The target is MazG putative catalytic core domain-containing protein, an NTP pyrophosphohydrolase from Clostridium.

Target sequence: MELYKVYVSYKELNKEYVEYIEGILDKKIQDNSDIKITEKLNKFKNAFEELKVKSDEIDIDEKDKENLKDLQYLIVDAIFISYDLINFYTNNHIERFKMRITNYINKIRRVEHNLI

Starting nanobody, numbered sequentially along the chain: QVQLVESGGGLVQAGDSLRLSCAASGRISIFILDGWFRQALGKEREFVAVIEAFPGRTYYTDSVKGRFTISRDNAKNTVYLQMNSLKPEDTAVYYCARFVNIRGGTYSRAEDYYYWGQGTQVTVSS

A model of the two together, with the target as the first chain:
Amino acid sequence: MELYKVYVSYKELNKEYVEYIEGILDKKIQDNSDIKITEKLNKFKNAFEELKVKSDEIDIDEKDKENLKDLQYLIVDAIFISYDLINFYTNNHIERFKMRITNYINKIRRVEHNLI
Amino acid sequence: QVQLVESGGGLVQAGDSLRLSCAASGRISIFILDGWFRQALGKEREFVAVIEAFPGRTYYTDSVKGRFTISRDNAKNTVYLQMNSLKPEDTAVYYCARFVNIRGGTYSRAEDYYYWGQGTQVTVSS
Repeated sequence: MELYKVYVSYKELNKEYVEYIEGILDKKIQDNSDIKITEKLNKFKNAFEELKVKSDEIDIDEKDKENLKDLQYLIVDAIFISYDLINFYTNNHIERFKMRITNYINKIRRVEHNLI
Repeated sequence: QVQLVESGGGLVQAGDSLRLSCAASGRISIFILDGWFRQALGKEREFVAVIEAFPGRTYYTDSVKGRFTISRDNAKNTVYLQMNSLKPEDTAVYYCARFVNIRGGTYSRAEDYYYWGQGTQVTVSS
């Protein structure tokens, strides 16, 4: 059940994350003046990092190893984008910030289409 | 590419039982839900039943609860729909479908399913 718990937590968190960062694109932001964006992205990053730690603690059965690997790949990818978004936003690289959001959303859609 | 192939449809009388099979290609993942939709002539495609690949929870539309049972054989990568106490209103083309639930979603909406079989006809005469 540990794998299932991490899986459910990831799905709920990533749904909220995607909705949030898509919403940023709709706001047509032009600069790094919104401190709430940085605060929210840090909260998501920390939550994904906690999930990664939990996933590393799972005593996994052989039959579930590929599922755990897939889940960990997705968690780590969410951590990477969160770090990139914080960095681009705080350094006022707004076009790179927006492009990174779009690329992540497109990646998640491709993974859903081609998942395993 | 995932392929889904239904079998087991046919013509039966009211009260009869029928078992549908859906053979899937590809790897089973914890993100997968496999299910059945049906479409009667002149109607919209409607949700019937779905089973999670992990942990195997099942969900049914109200009109089939207690009569239909969905199950999965992971070794064969096959999903079954056991249909008991069939009624004329169960007459439809039955479609196997696969939902990949990475971001969360609604398992009862046909538009959220990426992969579809070609369908198998079930006809229940009175």

All structures and binding outcomes described here are computational predictions, and none has been measured.

With Gly26Asn in place, predicted binding is much weaker than for the starting nanobody, which remains the current lead. Gly26, in CDR1, only grazes target Ile116, and the mutant cannot be placed reliably on the target. So slight a contact does not explain the loss, although the loop may need the backbone freedom of glycine.

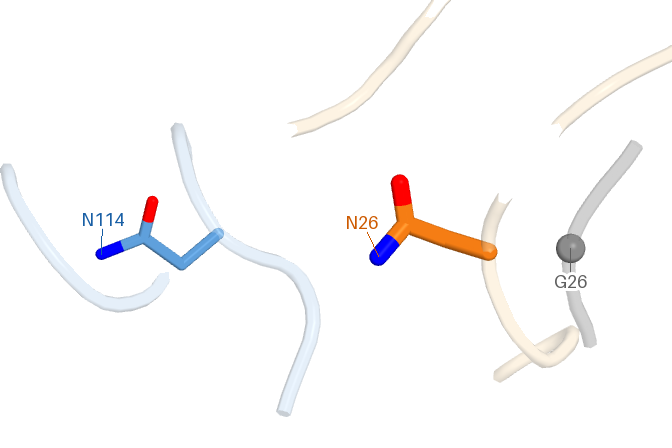
Gly26Asn near target Asn114, with the old side chain in gray, the new one in orange and target residues in blue. Throughout, dashed lines are the polar contacts of just the one model drawn; the text counts only contacts that most of the models share.

Computationally, the binder carrying Pro55Ala and Tyr114Trp binds far less favorably than the current lead, and neither mutation is kept. Pro55 in CDR2 rests against target Tyr4, while Tyr114 in CDR3 hydrogen-bonds to target Glu112 and lies against Glu112 and His113. The mutant has no dependable pose. Tryptophan is bulkier and lacks the tyrosine hydroxyl, but its effect cannot be separated from that of the alanine.

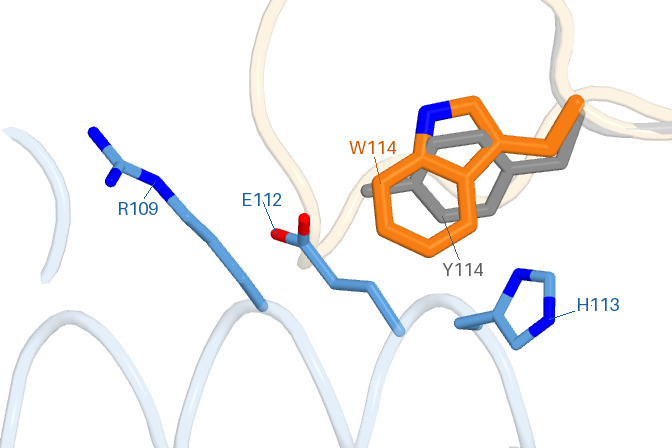
Tyr114Trp laid onto the earlier pose, with target Arg109, Glu112 and His113.

The effect of Arg27Ser, Ser29Asn and Asn101Asp together is that predicted binding becomes much stronger, and this mutant takes over as the current lead. In CDR3, Asn101 merely lies against target Lys11, whereas Asp101 adds a salt bridge to it and a backbone hydrogen bond to target Tyr7. In CDR1, Ser27 gives up the arginine's salt bridge to target Asp70 and its contact with Ile116, and position 29 stays at the fringe of the interface. Binder Val2 and Val100 gain contact with target Asn114, and Phe31 with Asp70, while a few other contacts lapse. The new charge pair is a plausible source of the gain, though it is not tested alone.

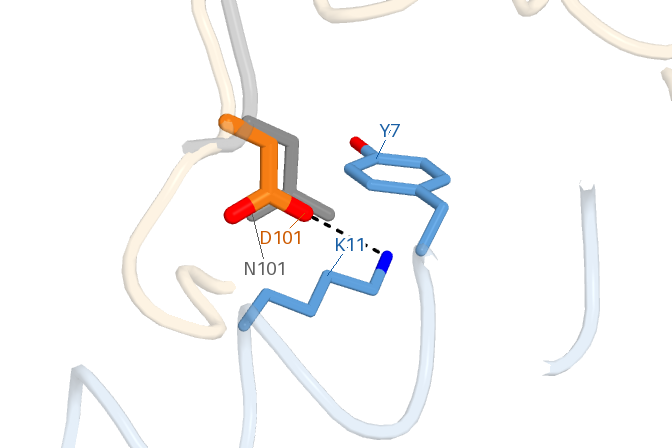
Asn101Asp with target Tyr7 and Lys11.

Ser27Val yields a binder predicted to be equivalent to the current lead and is not carried forward. Ser27 only brushes target Asn114, whereas Val27 hydrogen-bonds to it through the backbone, which requires no particular side chain. Binder Arg98 also bonds to Asn114 and Val100 reaches target Val111, but Arg103 stops packing against Glu112. Position 27 appears to accept a small side chain, polar or not.

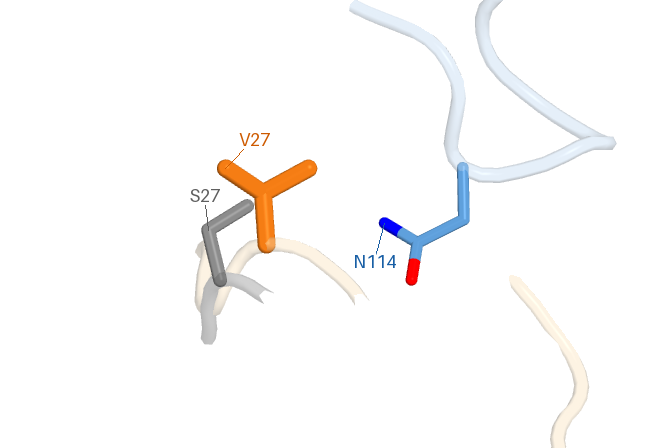
Ser27Val beside target Asn114.

Against the current lead, Asp101Glu with Tyr114Trp is predicted to give a far poorer binder, and both are dropped. No reliable pose is found. In the lead, Asp101 engages target Tyr7 and Lys11, and Tyr114 both contacts and hydrogen-bonds to target His113. Glutamate keeps the charge but may reach too far. However, Tyr114Trp has now appeared in two heavy losses and could account for this one itself.

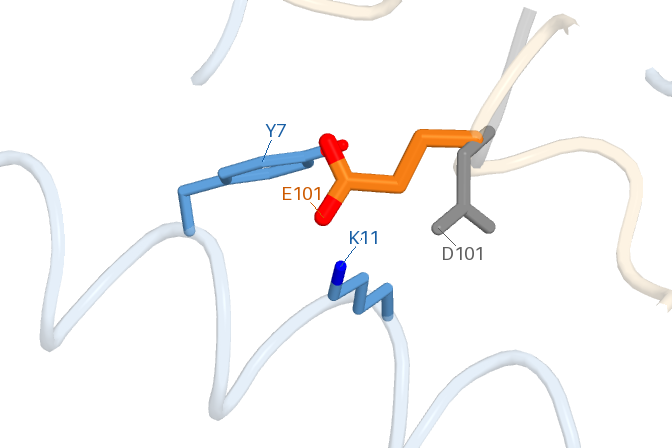
Asp101Glu laid onto the earlier pose, with target Tyr7 and Lys11.

Introduced together, Pro55Gly and Thr106Asp improve the computed affinity, and the mutant becomes the current lead. Gly55 gives up the proline's contact with target Tyr4, and position 106 in CDR3 has no persistent contact with the target before or after. The contacts therefore do not explain the gain. A more flexible CDR2 or the added negative charge might contribute, and the proline contact is evidently dispensable in this combination.

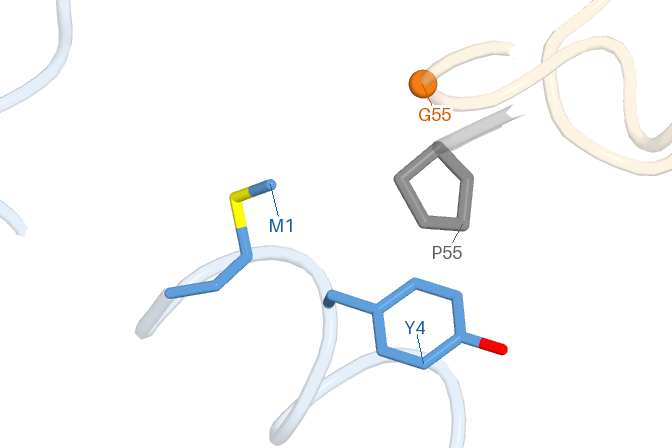
Pro55Gly near target Met1 and Tyr4.

With Tyr114His in place, modelled binding is much weaker than for the current lead, so tyrosine stays. Tyr114 lies against target His113, whereas the smaller histidine rests on Glu112. Binder Tyr115 also loses its packing against His113, Phe54 leaves target Leu3 and Arg103 leaves Asn14. New contacts from Val2, Asn29 and Ile30 do not compensate. This single mutation suggests that the tyrosine helps seat CDR3 against the target's C-terminal end.

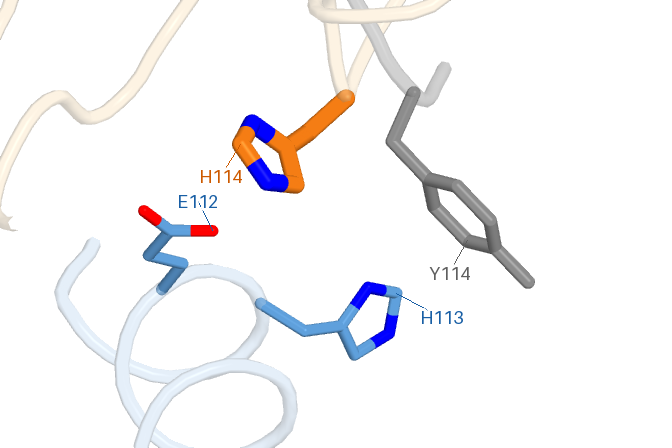
Tyr114His with target Glu112 and His113.

In the calculations, the binder carrying Ile30Val and Glu52Gly compares very unfavorably with the current lead and is set aside. Ile30 in CDR1 contacts target Asn67, and Glu52 in CDR2 lies against target Tyr4 and hydrogen-bonds to it. The mutant has no well-defined placement. Valine shortens one side chain and glycine removes the other, so lost packing, the lost hydrogen bond or both may be responsible.

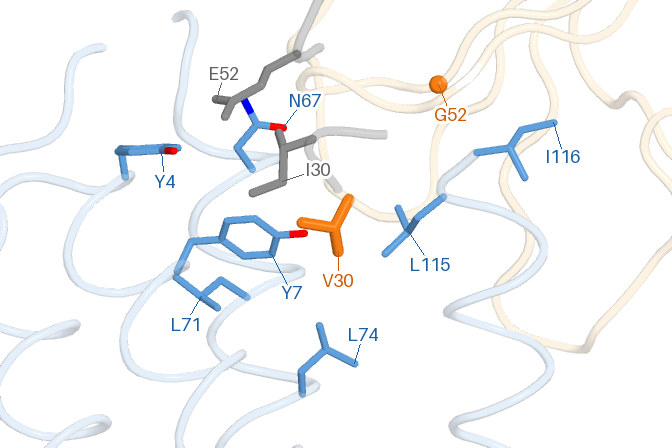
Ile30Val and Glu52Gly, with target residues including Tyr4, Tyr7 and Asn67.

The expected effect of Arg57Ser with Asp101Asn is that binding becomes much weaker, and the current lead stands. Arg57 in CDR2 lies along target Tyr4, which serine is probably too short to do. Asn101 restores the starting residue, keeping the shape of aspartate but not the charge that pairs with target Lys11. No trustworthy pose emerges, and the loss cannot be assigned to either mutation.

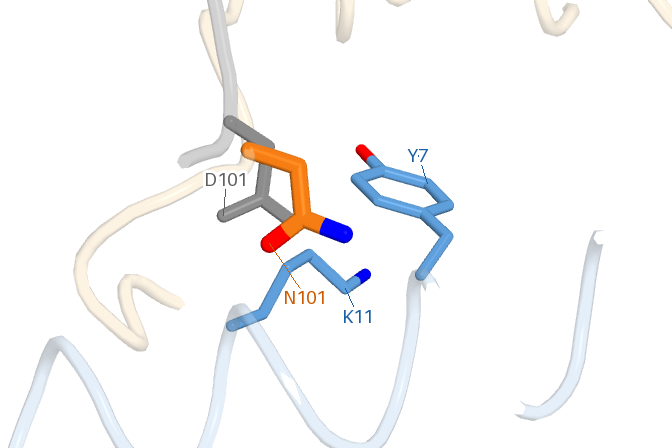
Asp101Asn laid onto the earlier pose, with target Tyr7 and Lys11.

Ser27Glu and Arg98Phe, applied together, yield a far looser binder in the prediction and are discarded. Ser27 and Arg98, the latter at the base of CDR3, each make only glancing contact with target Asn114, and the mutant's position on the target is unresolved. These contacts say little about the cause. Glutamate may be unwelcome near acidic target Asp70, or phenylalanine may disturb the base of the loop.

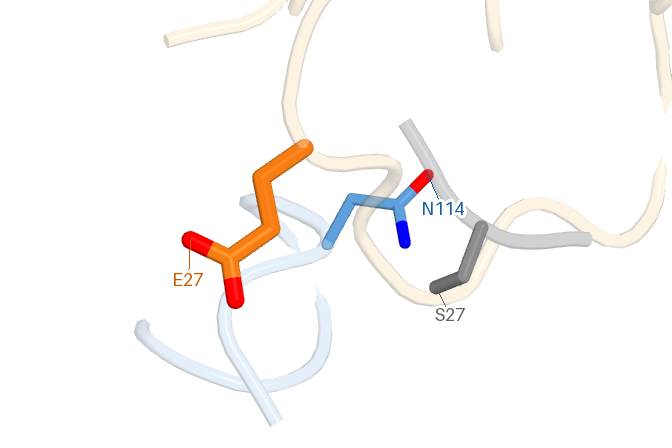
Ser27Glu laid onto the earlier pose, beside target Asn114.

Relative to the current lead, Val100Phe is predicted to leave the nanobody a much poorer binder, and valine is retained. Val100 in CDR3 sits against target Glu112. Phenylalanine, despite its size, hardly reaches that residue, and the binder shifts on the target. The likely reason is that the space fits a compact side chain and cannot take an aromatic ring.

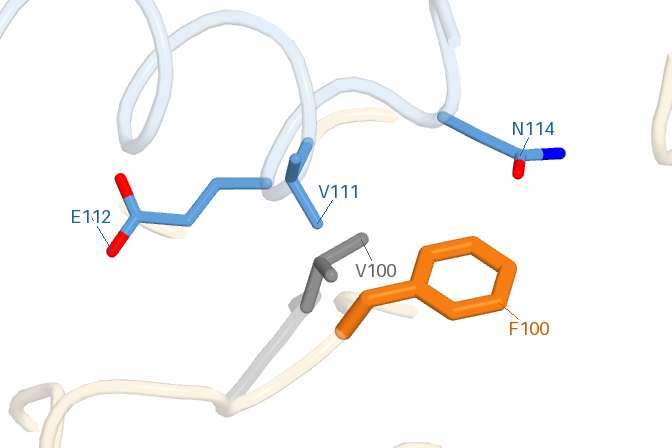
Val100Phe with target Val111, Glu112 and Asn114.

Introduced into the binder, Tyr114Arg severely compromises the predicted affinity and is not adopted. The tyrosine ring lies against target His113, while the arginine mutant has no credible pose. Arginine might be expected to pair with target Glu112, but it also brings positive charge near target Arg109 and Arg110. Taken with the histidine and tryptophan mutants, the result suggests a need for the particular size and shape of tyrosine.

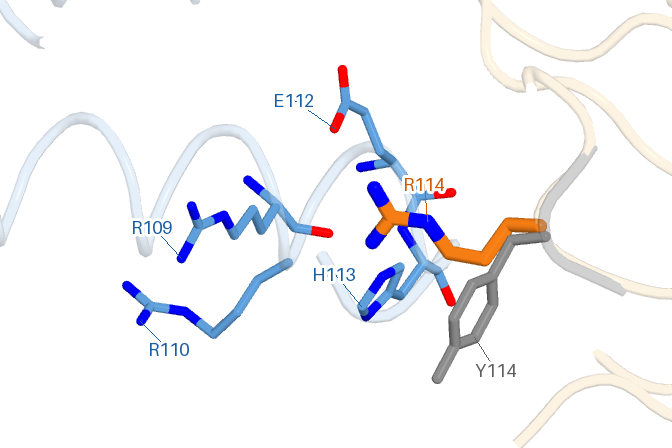
Tyr114Arg laid onto the earlier pose, with target Arg109, Arg110, Glu112 and His113.

With Asp101Ser, Tyr114Asn and Tyr115Asn in place, computed binding is far weaker than for the current lead, which is unchanged. Serine cannot form the salt bridge to target Lys11. Both CDR3 tyrosines lie against target His113, and Tyr115 also hydrogen-bonds to its backbone, so the small asparagines remove considerable aromatic surface. The mutant cannot be positioned reliably, and the share of each mutation is unknown.

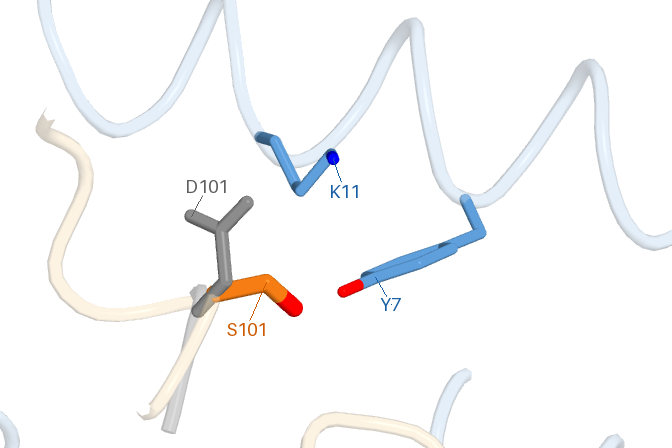
Asp101Ser laid onto the earlier pose, with target Tyr7 and Lys11.

Computationally, the binder carrying Tyr115Val binds more favorably than the current lead and replaces it. Valine gives up the tyrosine's packing and hydrogen bond at target His113 and instead meets target Ile116, a suitable partner for an aliphatic side chain. In CDR1, Asn29 gains a hydrogen bond to the backbone of target Leu115, Phe31 packs against that leucine, and the Ile30 backbone bonds to Asn67. Phe54 and Arg103 lose some packing. The smaller residue may let the target's C-terminal tail settle between CDR1 and CDR3.

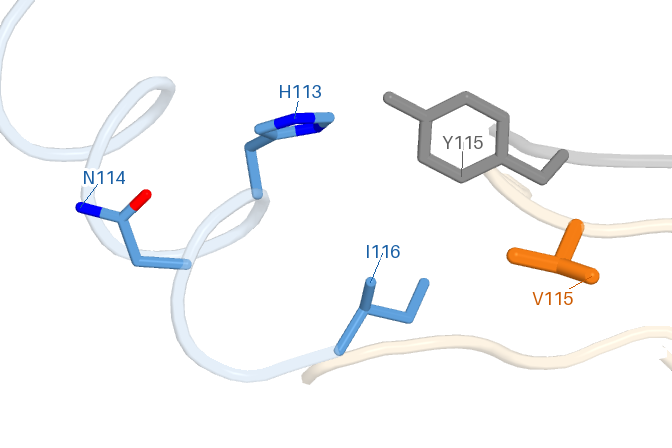
Tyr115Val with target His113, Asn114 and Ile116.

The predicted effect of Arg103Asn is that binding gets neither stronger nor weaker, and the current lead keeps its arginine. Arg103 in CDR3 contacts target Ile108 and forms a salt bridge with Glu112, but sits close to the like-charged target Arg109. Asparagine keeps the Ile108 contact and hydrogen-bonds to target Asn14 and the Lys15 backbone, while binder Ile102 loses its backbone bond to Asn14. The new bonds and the relief from repulsion plausibly offset the lost salt bridge.

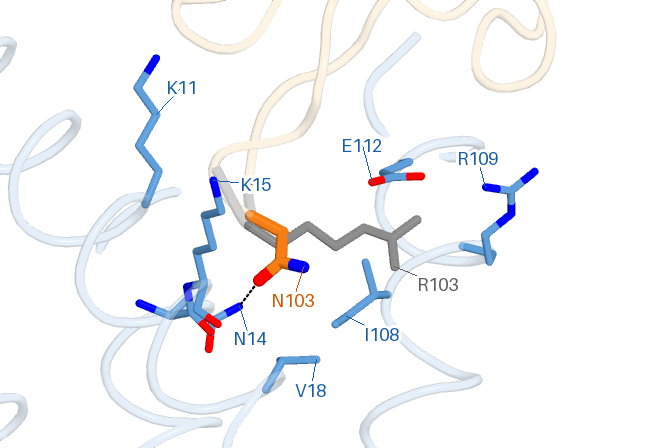
Arg103Asn with target residues including Asn14, Lys15, Ile108, Arg109 and Glu112.

Arg103Leu together with Ser108Pro yields a much looser binder in the model, and neither is carried forward. Leu103 lies against target Ile108, Arg109 and Glu112, with a backbone hydrogen bond to Glu112 in place of the salt bridge. Binder position 108, in CDR3, makes no lasting contact as either residue. Elsewhere a few contacts form, but Arg98 loses its bond to the target Ile116 backbone and Glu52 its packing on Tyr4. Because asparagine also lacks the salt bridge and is tolerated, the cause more likely lies in leucine's lack of polar groups or in proline distorting the loop.

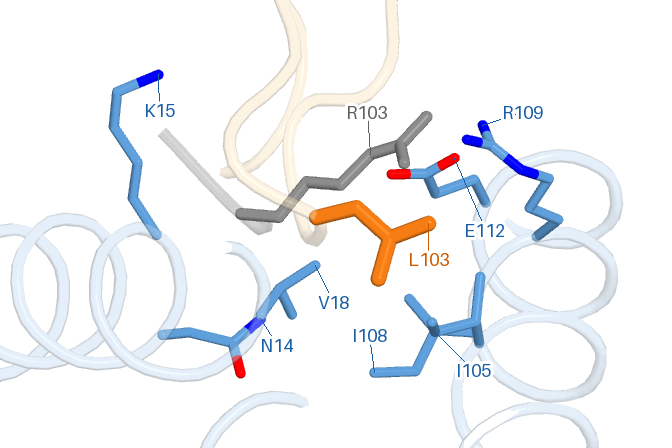
Arg103Leu with target residues including Asn14, Ile108, Arg109 and Glu112.

Against the current lead, Arg98Phe with Asp101Ser is predicted to make a far poorer binder, and both are rejected. Arg98 now lies against target Ile116 and hydrogen-bonds to its backbone, a bond that a phenyl ring cannot supply. Serine again removes the charge paired with target Lys11, and no convincing pose results. Each mutation has appeared in an earlier heavy loss, but neither has been tested alone.

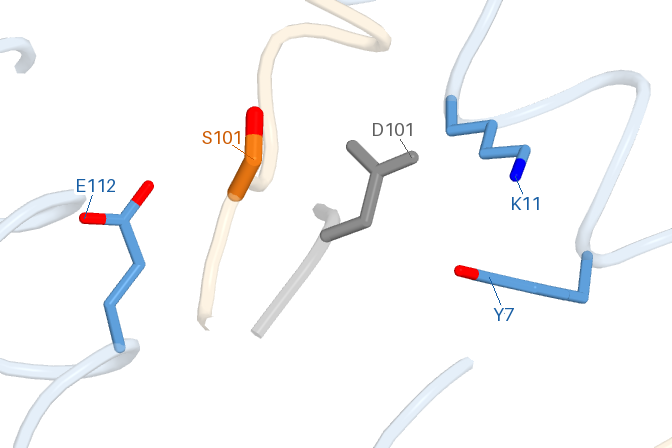
Asp101Ser laid onto the earlier pose, with target Tyr7, Lys11 and Glu112.

The best design overall carries Arg27Ser, Ser29Asn, Pro55Gly, Asn101Asp, Thr106Asp and Tyr115Val. It is predicted to bind far better than the starting nanobody, and its interface is modelled with confidence.

Final sequence: QVQLVESGGGLVQAGDSLRLSCAASGSINIFILDGWFRQALGKEREFVAVIEAFGGRTYYTDSVKGRFTISRDNAKNTVYLQMNSLKPEDTAVYYCARFVDIRGGDYSRAEDYYVWGQGTQVTVSS

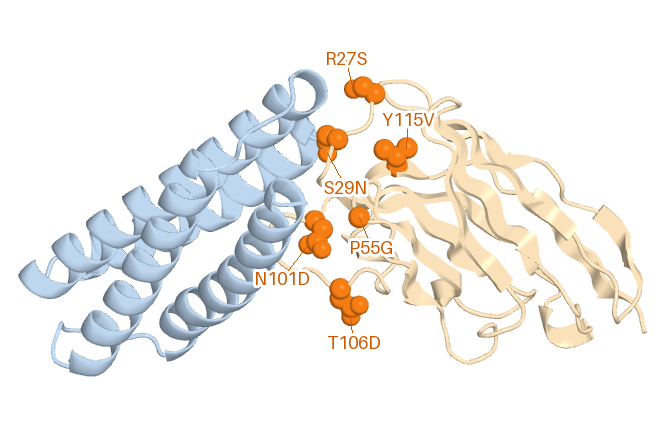
The final complex, with the target in pale blue, the binder in pale orange and side chains that differ from the start as orange spheres.

The predictions favor a binder that covers the target's hydrophobic helical surface and makes polar contacts around it. Binder Ile30, Phe31 and Ile102 supply the nonpolar core, together covering target Leu3, Tyr7, Leu71, Leu74, Ile108, Val111 and Leu115. Target Lys11 is matched by acidic Asp101 and Glu52, and target Tyr4 by packing and hydrogen bonds from Glu52 and Arg57. Every replacement of Asp101 fares badly, although always alongside other mutations.

At the target's C-terminal end, single mutations give clearer evidence. The models favor a compact valine at binder position 100, tyrosine at 114 against target Glu112, and valine over tyrosine at 115 against target Ile116. Asn29 and Arg98 add hydrogen bonds to the backbone of the target's tail. Position 27 tolerates serine or valine, and position 103 arginine or asparagine.

The predictions argue most directly against asparagine in place of Gly26, an aromatic ring at 100, and histidine or arginine in place of Tyr114. Less certainly, they also disfavor altering Asp101 or Arg98, shortening the side chains that meet target Tyr4 from positions 52 and 57, and pairing leucine at 103 with proline at 108.